Nanobody variants against a bacterial recombinase zinc beta ribbon domain-containing protein

Target sequence: MILGKCPYCSDGNVEVRDKEVSGKKVKLYACSNAHWKTEDGELFELRDDASCEFRIWQNALGKYGKWLTYKEVRELLENETIEVELLSKKYGKKVYYKKFITLNPEYGVSVIWD

Starting nanobody, numbered sequentially along the chain: EVQLVESGGGLVQAGGSLRLSCAASGFTDDFGYWGWYRQAPGKQRVVVASIFFDGLIRYANSVKGRFTISRDNAKNTVYLQMNSLKPEDTAVYYCARDDDGGDPPKYSWGQGTQVTVSS

Structure prediction before any mutation:
């Protein structure tokens, strides 16, 4: 499934890849030109034949109660920045707030806090 | 607040090895970013190696094949194994961590450890 054009390479598309992390199914939204290798299953290095490294994990913002949907990723790829609702804990209380999130070439997606 | 404690720096002859460690205290997440940076005299602080929350690692071209970054999540510690050291690797080495994932990133920094490689 293709979600949109890769923002960081000329000919890649962001596709959905099914992954399993710690026994849980998680989607990886990755550029079609991005591929990784691993020797230990825990640390990953970009393959020499890969020409891009852009990816967004479905659960990249999971610590803020946010798992990214296909629609949200499409909107990110179209607009670069979208507004989402995040959850944080402050002084033992859950606080919901809206923040903009934006594409980032290294993190995949980052929060604009200020 | 996260505090970082670096160790393992020192003086070594060219071709030698050192192992740096950086332990985080305070509040950390499994999904944190780790980075090793270095600053040579008169130059900017630059990234040497990094681990992103998903286990993706990157190296600066100048150290690839010689340096190895690793982590121990149970100890909240990141390591930098530095082999085949060259005088050009002489610098203050800093450990950095970001738990927030912001744009721009806001790193917590260690105080730095001196690595000196003599010919």
């Amino acid at each position: 499934m293709i979600l949109g054009k890769c923002p960081y390479c000329s000919d890649g598309n962001v596709e959905v890849r099914d992954k399993e992390v710690s026994g849980k199914k998680v989607k990886l939204y990755a550029c079609s030109n991005a591929h990784w290798k691993t020797e230990d299953g825990e640390l990953f290095e970009l393959r020499d034949d890969a020409s891009c490294e852009f990816r967004i994990w479905q659960n990249a913002l999971g610590k803020y109660g946010k798992w990214l949907t296909y629609k949200e990723v499409r909107e990110l790829l179209e607009n670069e920045t979208i507004e989402v609702e995040l959850l944080s804990k402050k002084y033992g209380k859950k606080v919901y707030y809206k923040k903009f999130i934006t594409l980032n070439p290294e993190y995949g997606v980052s929060v604009i806090w200020d | 607040e996260v505090q970082l404690v670096e160790s393992g720096g020192g003086l070594v002859q060219a071709g030698g090895s050192l192992r740096l460690s950086c332990a985080a205290s305070g509040f950390t997440d499994d999904f944190g970013y780790w980075g090793w940076y270095r600053q040579a005299p008169g130059k900017q602080r630059v990234v040497v190696a990094s681990i992103f929350f998903d286990g993706l690692i990157r190296y600066a071209n100048s150290v690839k094949g010689r340096f190895t970054i690793s982590r121990d999540n149970a100890k909240n510690t990141v390591y930098l194994q530095m082999n085949s050291l060259k005088p050009e690797d002489t610098a203050v080495y800093y450990c950095a961590r970001d738990d927030d994932g912001g744009d721009p990133p806001k790193y917590s920094w260690g105080q730095g450890t001196q690595v000196t490689v003599s010919s």

All structures were computed models of the nanobody with its target, and all binding outcomes were predicted from them rather than measured.

1. The first mutant carried D54E, Y59R and P105Q. In the binder's CDR2, D54 had formed a salt bridge with target R55 and both hydrogen-bonded to and lain against target W57, while Y59 had rested on target E45. P105 in CDR3 had grazed target Y107. The mutant was inferior to the starting design by the score. E54 kept the aspartate's contacts, R59 paired with target E45, and Q105 had no lasting partner. CDR3 lost backbone hydrogen bonds to target Y64 and V111, which may have outweighed the added salt bridge.

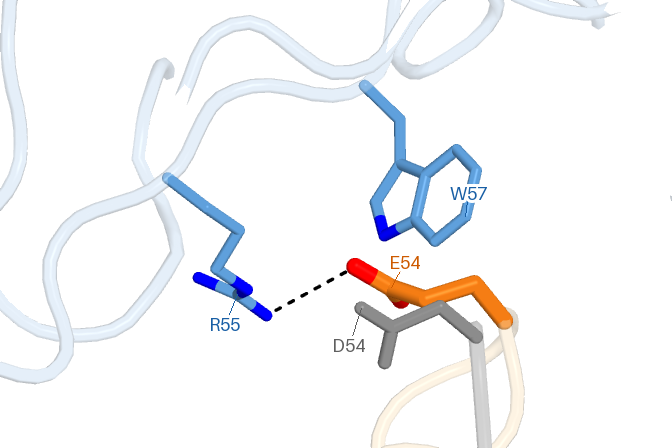
D54E beside target R55 and W57, with the old side chain in gray, the new one in orange and target residues in blue. Each close-up shows one of several predicted models, with close polar atoms joined by dashes; a bond that most other predictions lack is treated as absent in the text.

2. F52N, D98H and K106R were made on the starting design. F52 in CDR2 had lain against target E106 and Y107. In CDR3, D98 had touched and hydrogen-bonded to that tyrosine, and K106 had made no lasting contact. A predicted loss followed. H98 preserved the hydrogen bond and R106 brushed target W113, but N52 reached only target Y107. The small amide probably covered this patch less well than the phenyl ring.

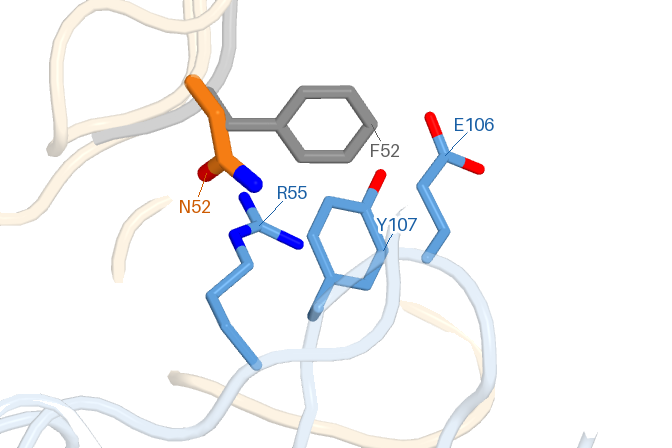
F52N with target R55, E106 and Y107.

3. L56W and I57F changed adjacent CDR2 residues. L56 had touched target W36, while I57 had sat against target L43 and E45, its backbone hydrogen-bonded to that of target F44. The predicted loss was large. The mutant could not be placed reliably on the target, so its contacts were unknown. Two larger rings may have crowded the backbone pairing.

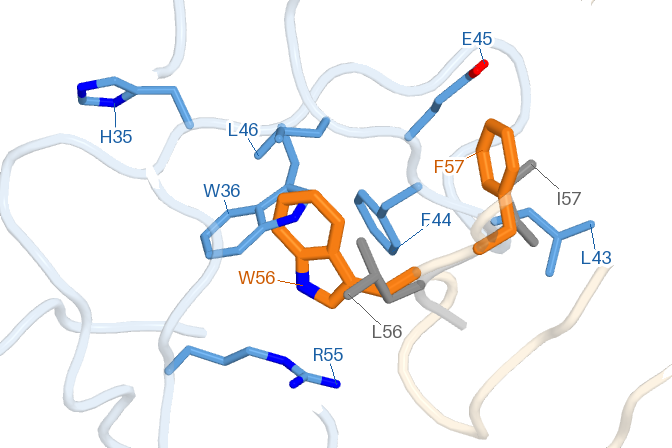
L56W and I57F laid onto the earlier design's pose, near target W36, L43, F44 and E45.

4. This mutant combined D54L, R58N and G101T. D54 had formed a salt bridge with target R55, R58 had formed others with target E53 and E106, and G101 in CDR3 had paired with the backbone of target V111. It was far inferior by the score and gave no dependable model of the complex. Removing the charges behind those CDR2 salt bridges was a plausible cause, although the threonine could also have contributed.

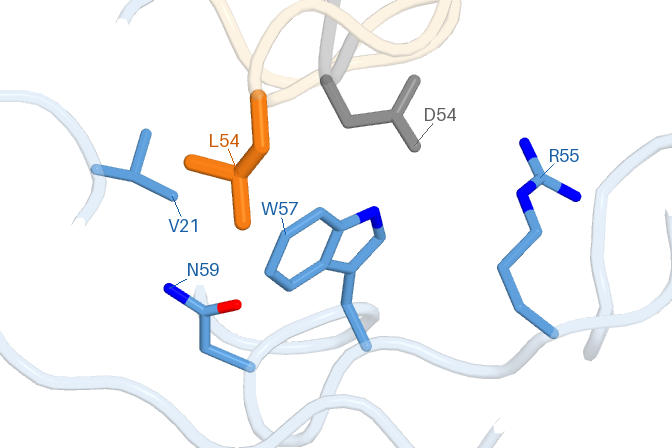
D54L among target V21, R55, W57 and N59.

5. F52P, D98V and D99Q came next. F52 and D98 had both contacted target Y107, and the backbone of D99 had hydrogen-bonded to target K63. The result was a large predicted loss, with no trustworthy placement. Proline lacks both an aromatic ring and a backbone NH, and valine's side chain cannot hydrogen-bond, so the site around target Y107 may have been undermined from two sides.

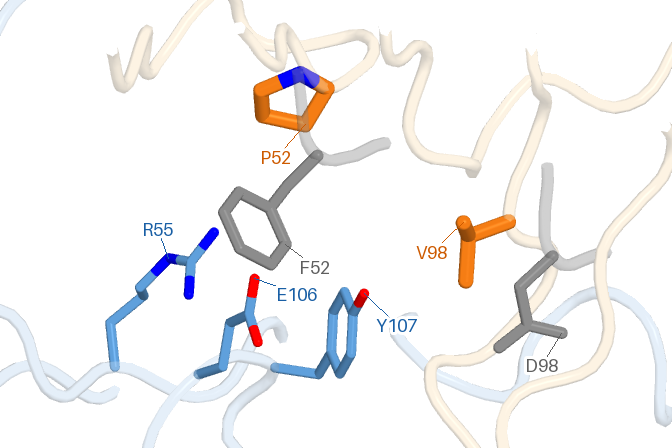
F52P and D98V near target R55, E106 and Y107.

6. I57M was joined by K106T and Y107R in the binder's CDR3. I57 had leaned on target L43 and E45, K106 had lacked a regular partner, and the binder's Y107 had only skimmed the target's Y107. By the score, the mutant was far inferior to the starting design. Its binding geometry was too uncertain for contacts to explain why.

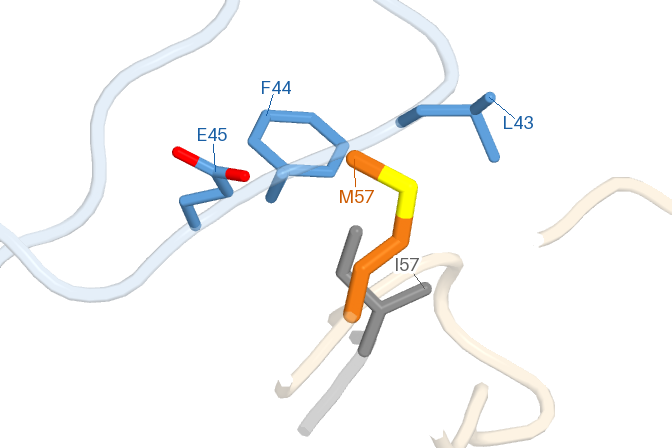
I57M beside target L43, F44 and E45.

7. F53M and G101A were tried together. F53 in CDR2 had rested on target W57 and A60, whereas G101 had offered only its backbone bond to target V111. This brought a predicted gain, and the mutant became the best design so far. A101 kept the bond and added contact with target Y107, while M53 gave up the phenylalanine's contacts and merely grazed that tyrosine. The added methyl group may have filled a small gap, but neither substitution was tested alone.

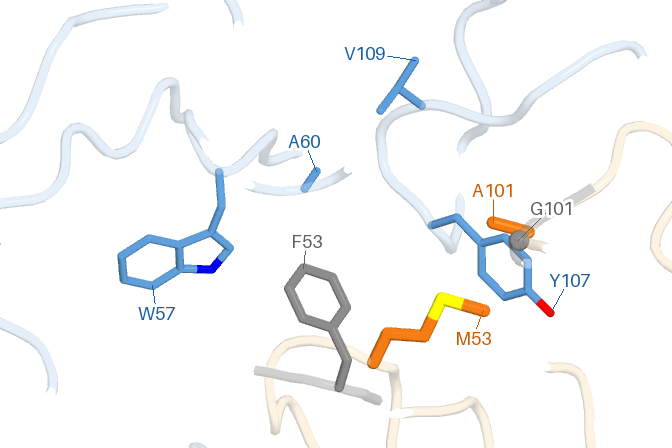
G101A and F53M with target W57, A60, Y107 and V109.

8. D29F, R58K and A101L were added to mutant 7. There, D29 in CDR1 had formed a salt bridge with target K63, R58 had paired with target E53 and E106, and A101 had touched target Y107. The combination was superior by the score, and all three substitutions were carried forward. F29 lay against target K63 without the charge pairing, K58 retained both salt bridges, and L101 kept the alanine's contacts. Binder L56 shifted from target W36 to E45. Burial of more nonpolar surface might have helped, though the contacts gave no clear explanation.

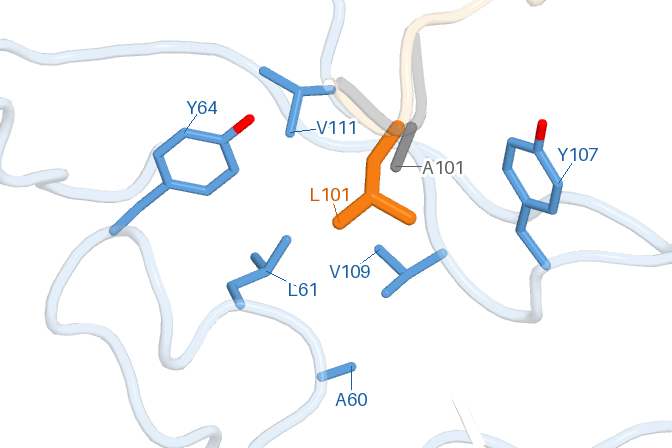
A101L among target A60, L61, Y64, Y107, V109 and V111.

9. Mutant 8 received F52V, K58N and Y107R. F52 had covered target E106 and Y107, K58 had bridged target E53 and E106, and binder Y107 had made only glancing contact. A large predicted loss resulted, and the model settled on no reliable arrangement. As in mutant 4, asparagine removed a positive charge facing two target glutamates, a likely cost that could not be separated from the other changes.

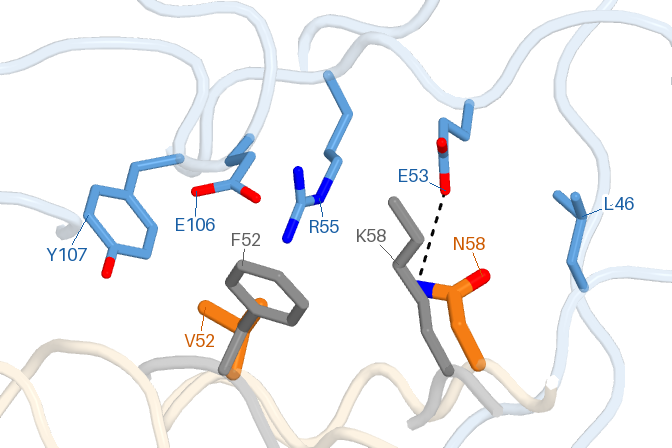
F52V and K58N near target E53, R55, E106 and Y107.

10. G32Y, L56H and L101G were also made on mutant 8. G32 in CDR1 had lacked any persistent contact, L56 had lain against target E45 and R55, and L101 had touched target Y107. The mutant was superior by the score and took over as the best design so far. Y32 hydrogen-bonded to the backbone of target A60 and nestled against target Y64 and Y107. H56 contacted target W36, E53 and R55, with a hydrogen bond to the arginine. G101 kept only the backbone bond to target V111, and binder D100 let go of target W113. The two new rings, each combining packing with a hydrogen bond, probably more than made up for the lost contacts.

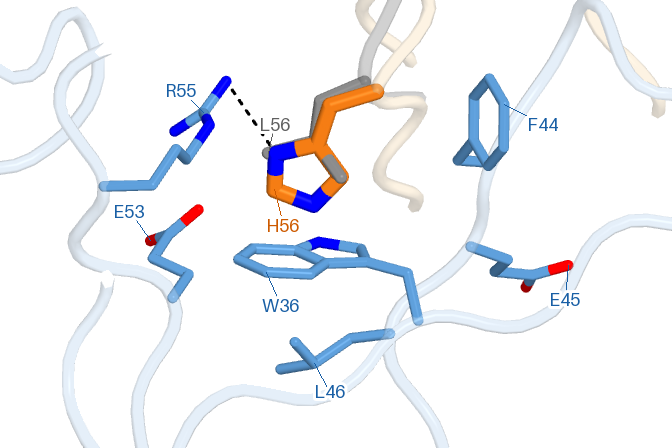
L56H surrounded by target W36, F44, E45, L46, E53 and R55.

11. G55D, G101R and G102K replaced three glycines of mutant 10. G55 and G101 had paired with the backbones of target F44 and V111, respectively, and G102 had brushed the surface around target S110 and W113. The predicted loss was large. Both backbone bonds survived, D55 touched target L43, and K102 touched target W113. R101 hydrogen-bonded to the backbones of target A60, Y107 and V109, while binder Y32 lost all its contacts. The arginine appeared to have displaced the tyrosine from a shared site.

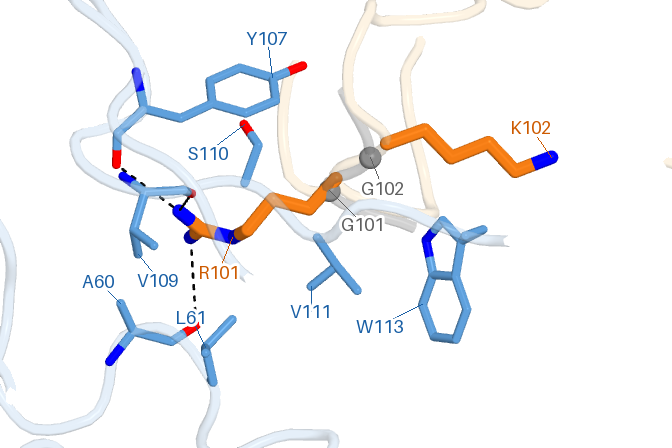
G101R and G102K with target A60, Y107, V109, S110, V111 and W113.

12. The next substitutions were Y32G, H56F and K106R. Y32 had engaged target A60, Y64 and Y107, H56 had hydrogen-bonded to target R55, and K106 had held no stable contact. The mutant was inferior to mutant 10 by the score. Neither G32 nor R106 engaged the target consistently. F56 lay among target W36, F44, R55 and W57 without the hydrogen bond, and binder D100 regained target W113. Those contacts apparently did not compensate for losing the tyrosine and the histidine's polar ring.

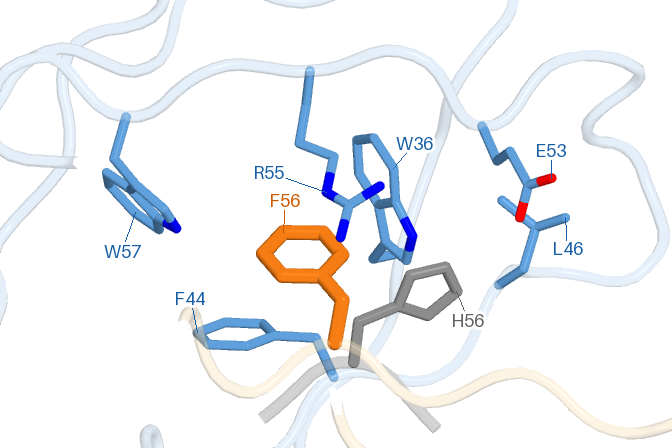
H56F among target W36, F44, E53, R55 and W57.

13. Y33K, F52L and I57F were introduced together. Y33 in CDR1 had touched target Y107, F52 had spanned target E106 and Y107, and I57 had sat on target L43 and E45. This mutant proved far inferior by the score. K33 gained a salt bridge with target E106 and F57 added packing against target F44. However, L52 no longer reached target Y107, and binder Y32 lost its contacts. Disruption of the aromatic cluster around target Y107 was a likely reason.

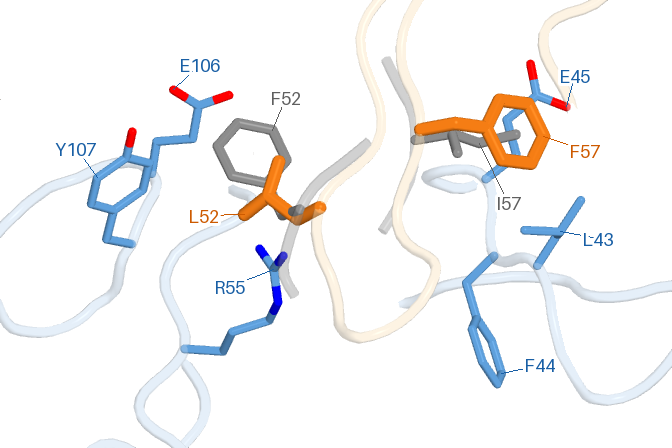
I57F and F52L near target L43, F44, E45, E106 and Y107.

14. F52H was paired with H56G. F52 had rested on target E106 and Y107, and H56 on target W36, E53 and R55. The pair produced a large predicted loss. H52 kept both partners and added a hydrogen bond to target E106, whereas G56 scarcely reached target F44. Emptying the histidine's site was the most visible cost, though a more polar ring at binder position 52 may also have hurt.

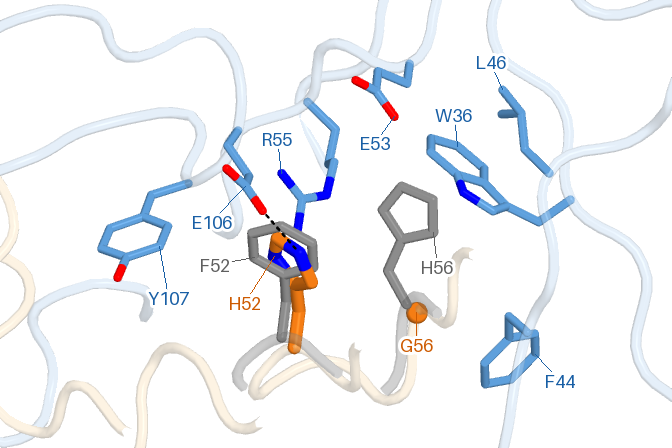
F52H and H56G with target W36, F44, E53, R55, E106 and Y107.

15. This mutant carried F52M, D103Y and Y107R. F52 had contacted target E106 and Y107, with binder Y107 just reaching the latter. D103 in CDR3 had touched target T102 and paired with the backbone of target V111. By the score, it was far inferior to the best design so far. M52 and Y103 retained their predecessors' contacts, and R107 gained a salt bridge with target E106 and a hydrogen bond to target Y107. Meanwhile, binder H56 lost target E53 and its hydrogen bond to target R55, and binder I57 lost target L43, suggesting that CDR2 sat less well.

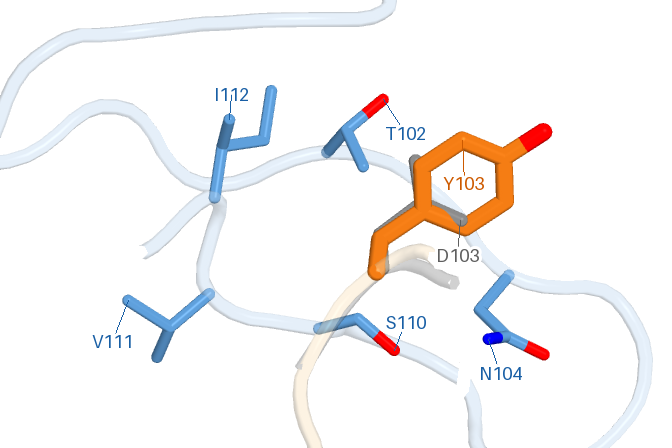
D103Y beside target T102, N104, S110, V111 and I112.

16. Y32Q, G101V and D103L followed. Y32 had bound the backbone of target A60 and lain against target Y64 and Y107. G101 and D103 had both paired with target V111, and D103 had also touched target T102. The outcome was a large predicted loss. Q32 kept only target Y107 and L103 lost target T102, although both bonds to target V111 persisted and V101 reached target L61 and Y64. The valine's packing probably could not replace what the tyrosine and aspartate had supplied.

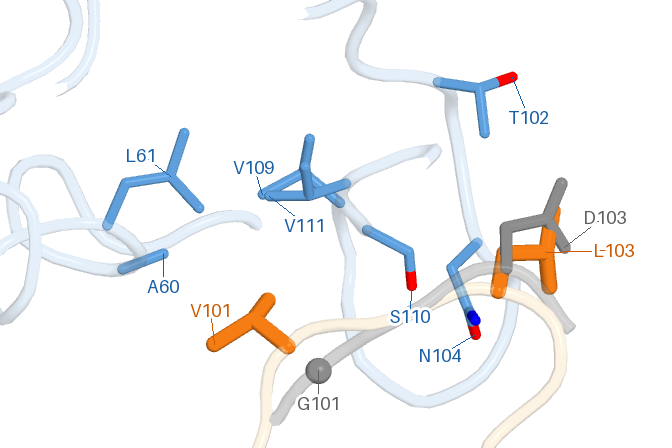
G101V and D103L near target A60, L61, T102 and V111.

17. F52K and H56E placed two charges in CDR2, where F52 had covered target E106 and Y107 and H56 had contacted target W36, E53 and R55. The mutant was far inferior by the score, and no credible binding arrangement emerged. Each new residue had an opposite charge nearby in the earlier model, but flexible charged chains may have been poor replacements for flat rings. Binder E56 might also have been repelled by target E53.

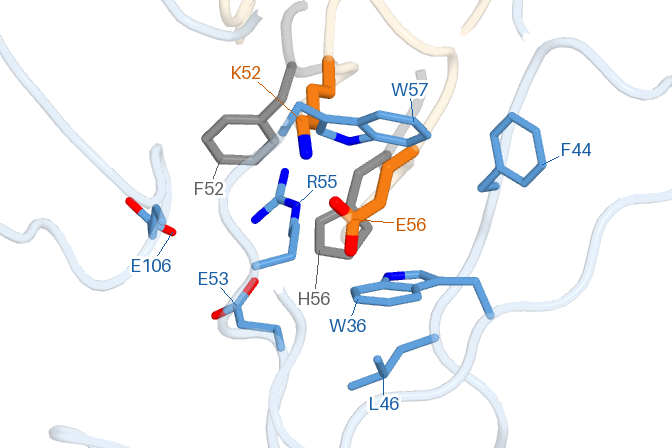
H56E and F52K laid onto the earlier design's pose, near target W36, E53, R55 and E106.

18. H56F, K58R and P105R were made on mutant 10. H56 had hydrogen-bonded to target R55, K58 had paired with target E53 and E106, and P105 had rested on target Y107. A large predicted loss resulted. R58 preserved both salt bridges, F56 touched target W36 and R55 without a hydrogen bond, and R105 found no stable partner. Binder Y32, I57 and G101 also lost their respective contacts with target Y64, L43 and V111, so the cost may have been spread over all three loops.

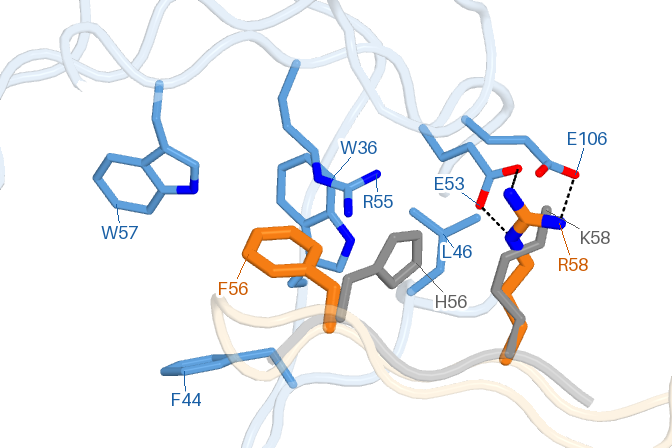
H56F and K58R with target W36, E53, R55 and E106.

Mutant 10 was the best design overall and was far superior to the start by the score. Its interface was modelled with confidence, and it differed from the start by D29F, G32Y, F53M, L56H and R58K.

Final sequence: EVQLVESGGGLVQAGGSLRLSCAASGFTFDFYYWGWYRQAPGKQRVVVASIFMDGHIKYANSVKGRFTISRDNAKNTVYLQMNSLKPEDTAVYYCARDDDGGDPPKYSWGQGTQVTVSS

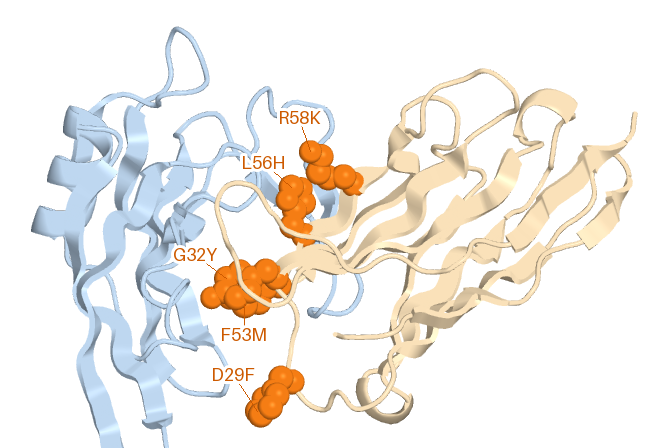
The whole final complex, with the target in pale blue, the binder in pale orange and the side chains that differ from the start as orange spheres.

The predictions favored a binder that surrounded target Y107 with aromatic rings, supplied by Y32, Y33 and F52 and supported by D98 and P105. Tyrosine suited binder position 32 because it could also reach target Y64 and the backbone of target A60. In CDR2, they favored a compact, hydrogen-bonding histidine at 56, aspartate at 54 facing target R55, isoleucine at 57 against target L43 and E45, and a positive charge at 58 between target E53 and E106. Backbone pairing anchored the modelled interface at two target strands, joining binder G55 and I57 to target F44, and binder G101 and D103 to target V111. Binder F29 and M53 were carried along but were not among the final interface contacts.

The predictions went against every mutant that replaced binder F52 or I57, neutralized position 58, removed or dislodged Y32, or put arginine at 107. Tryptophan, phenylalanine, glycine and glutamate at binder position 56 likewise appeared only in predicted losses. At binder position 101, glycine, alanine and leucine each occurred in a predicted gain, whereas arginine and the beta-branched threonine and valine occurred in large losses. Because substitutions always came in groups, these preferences remained inferences. Overall, the predictions favored preserving the aromatic packing and backbone bonds over adding new salt bridges at their expense.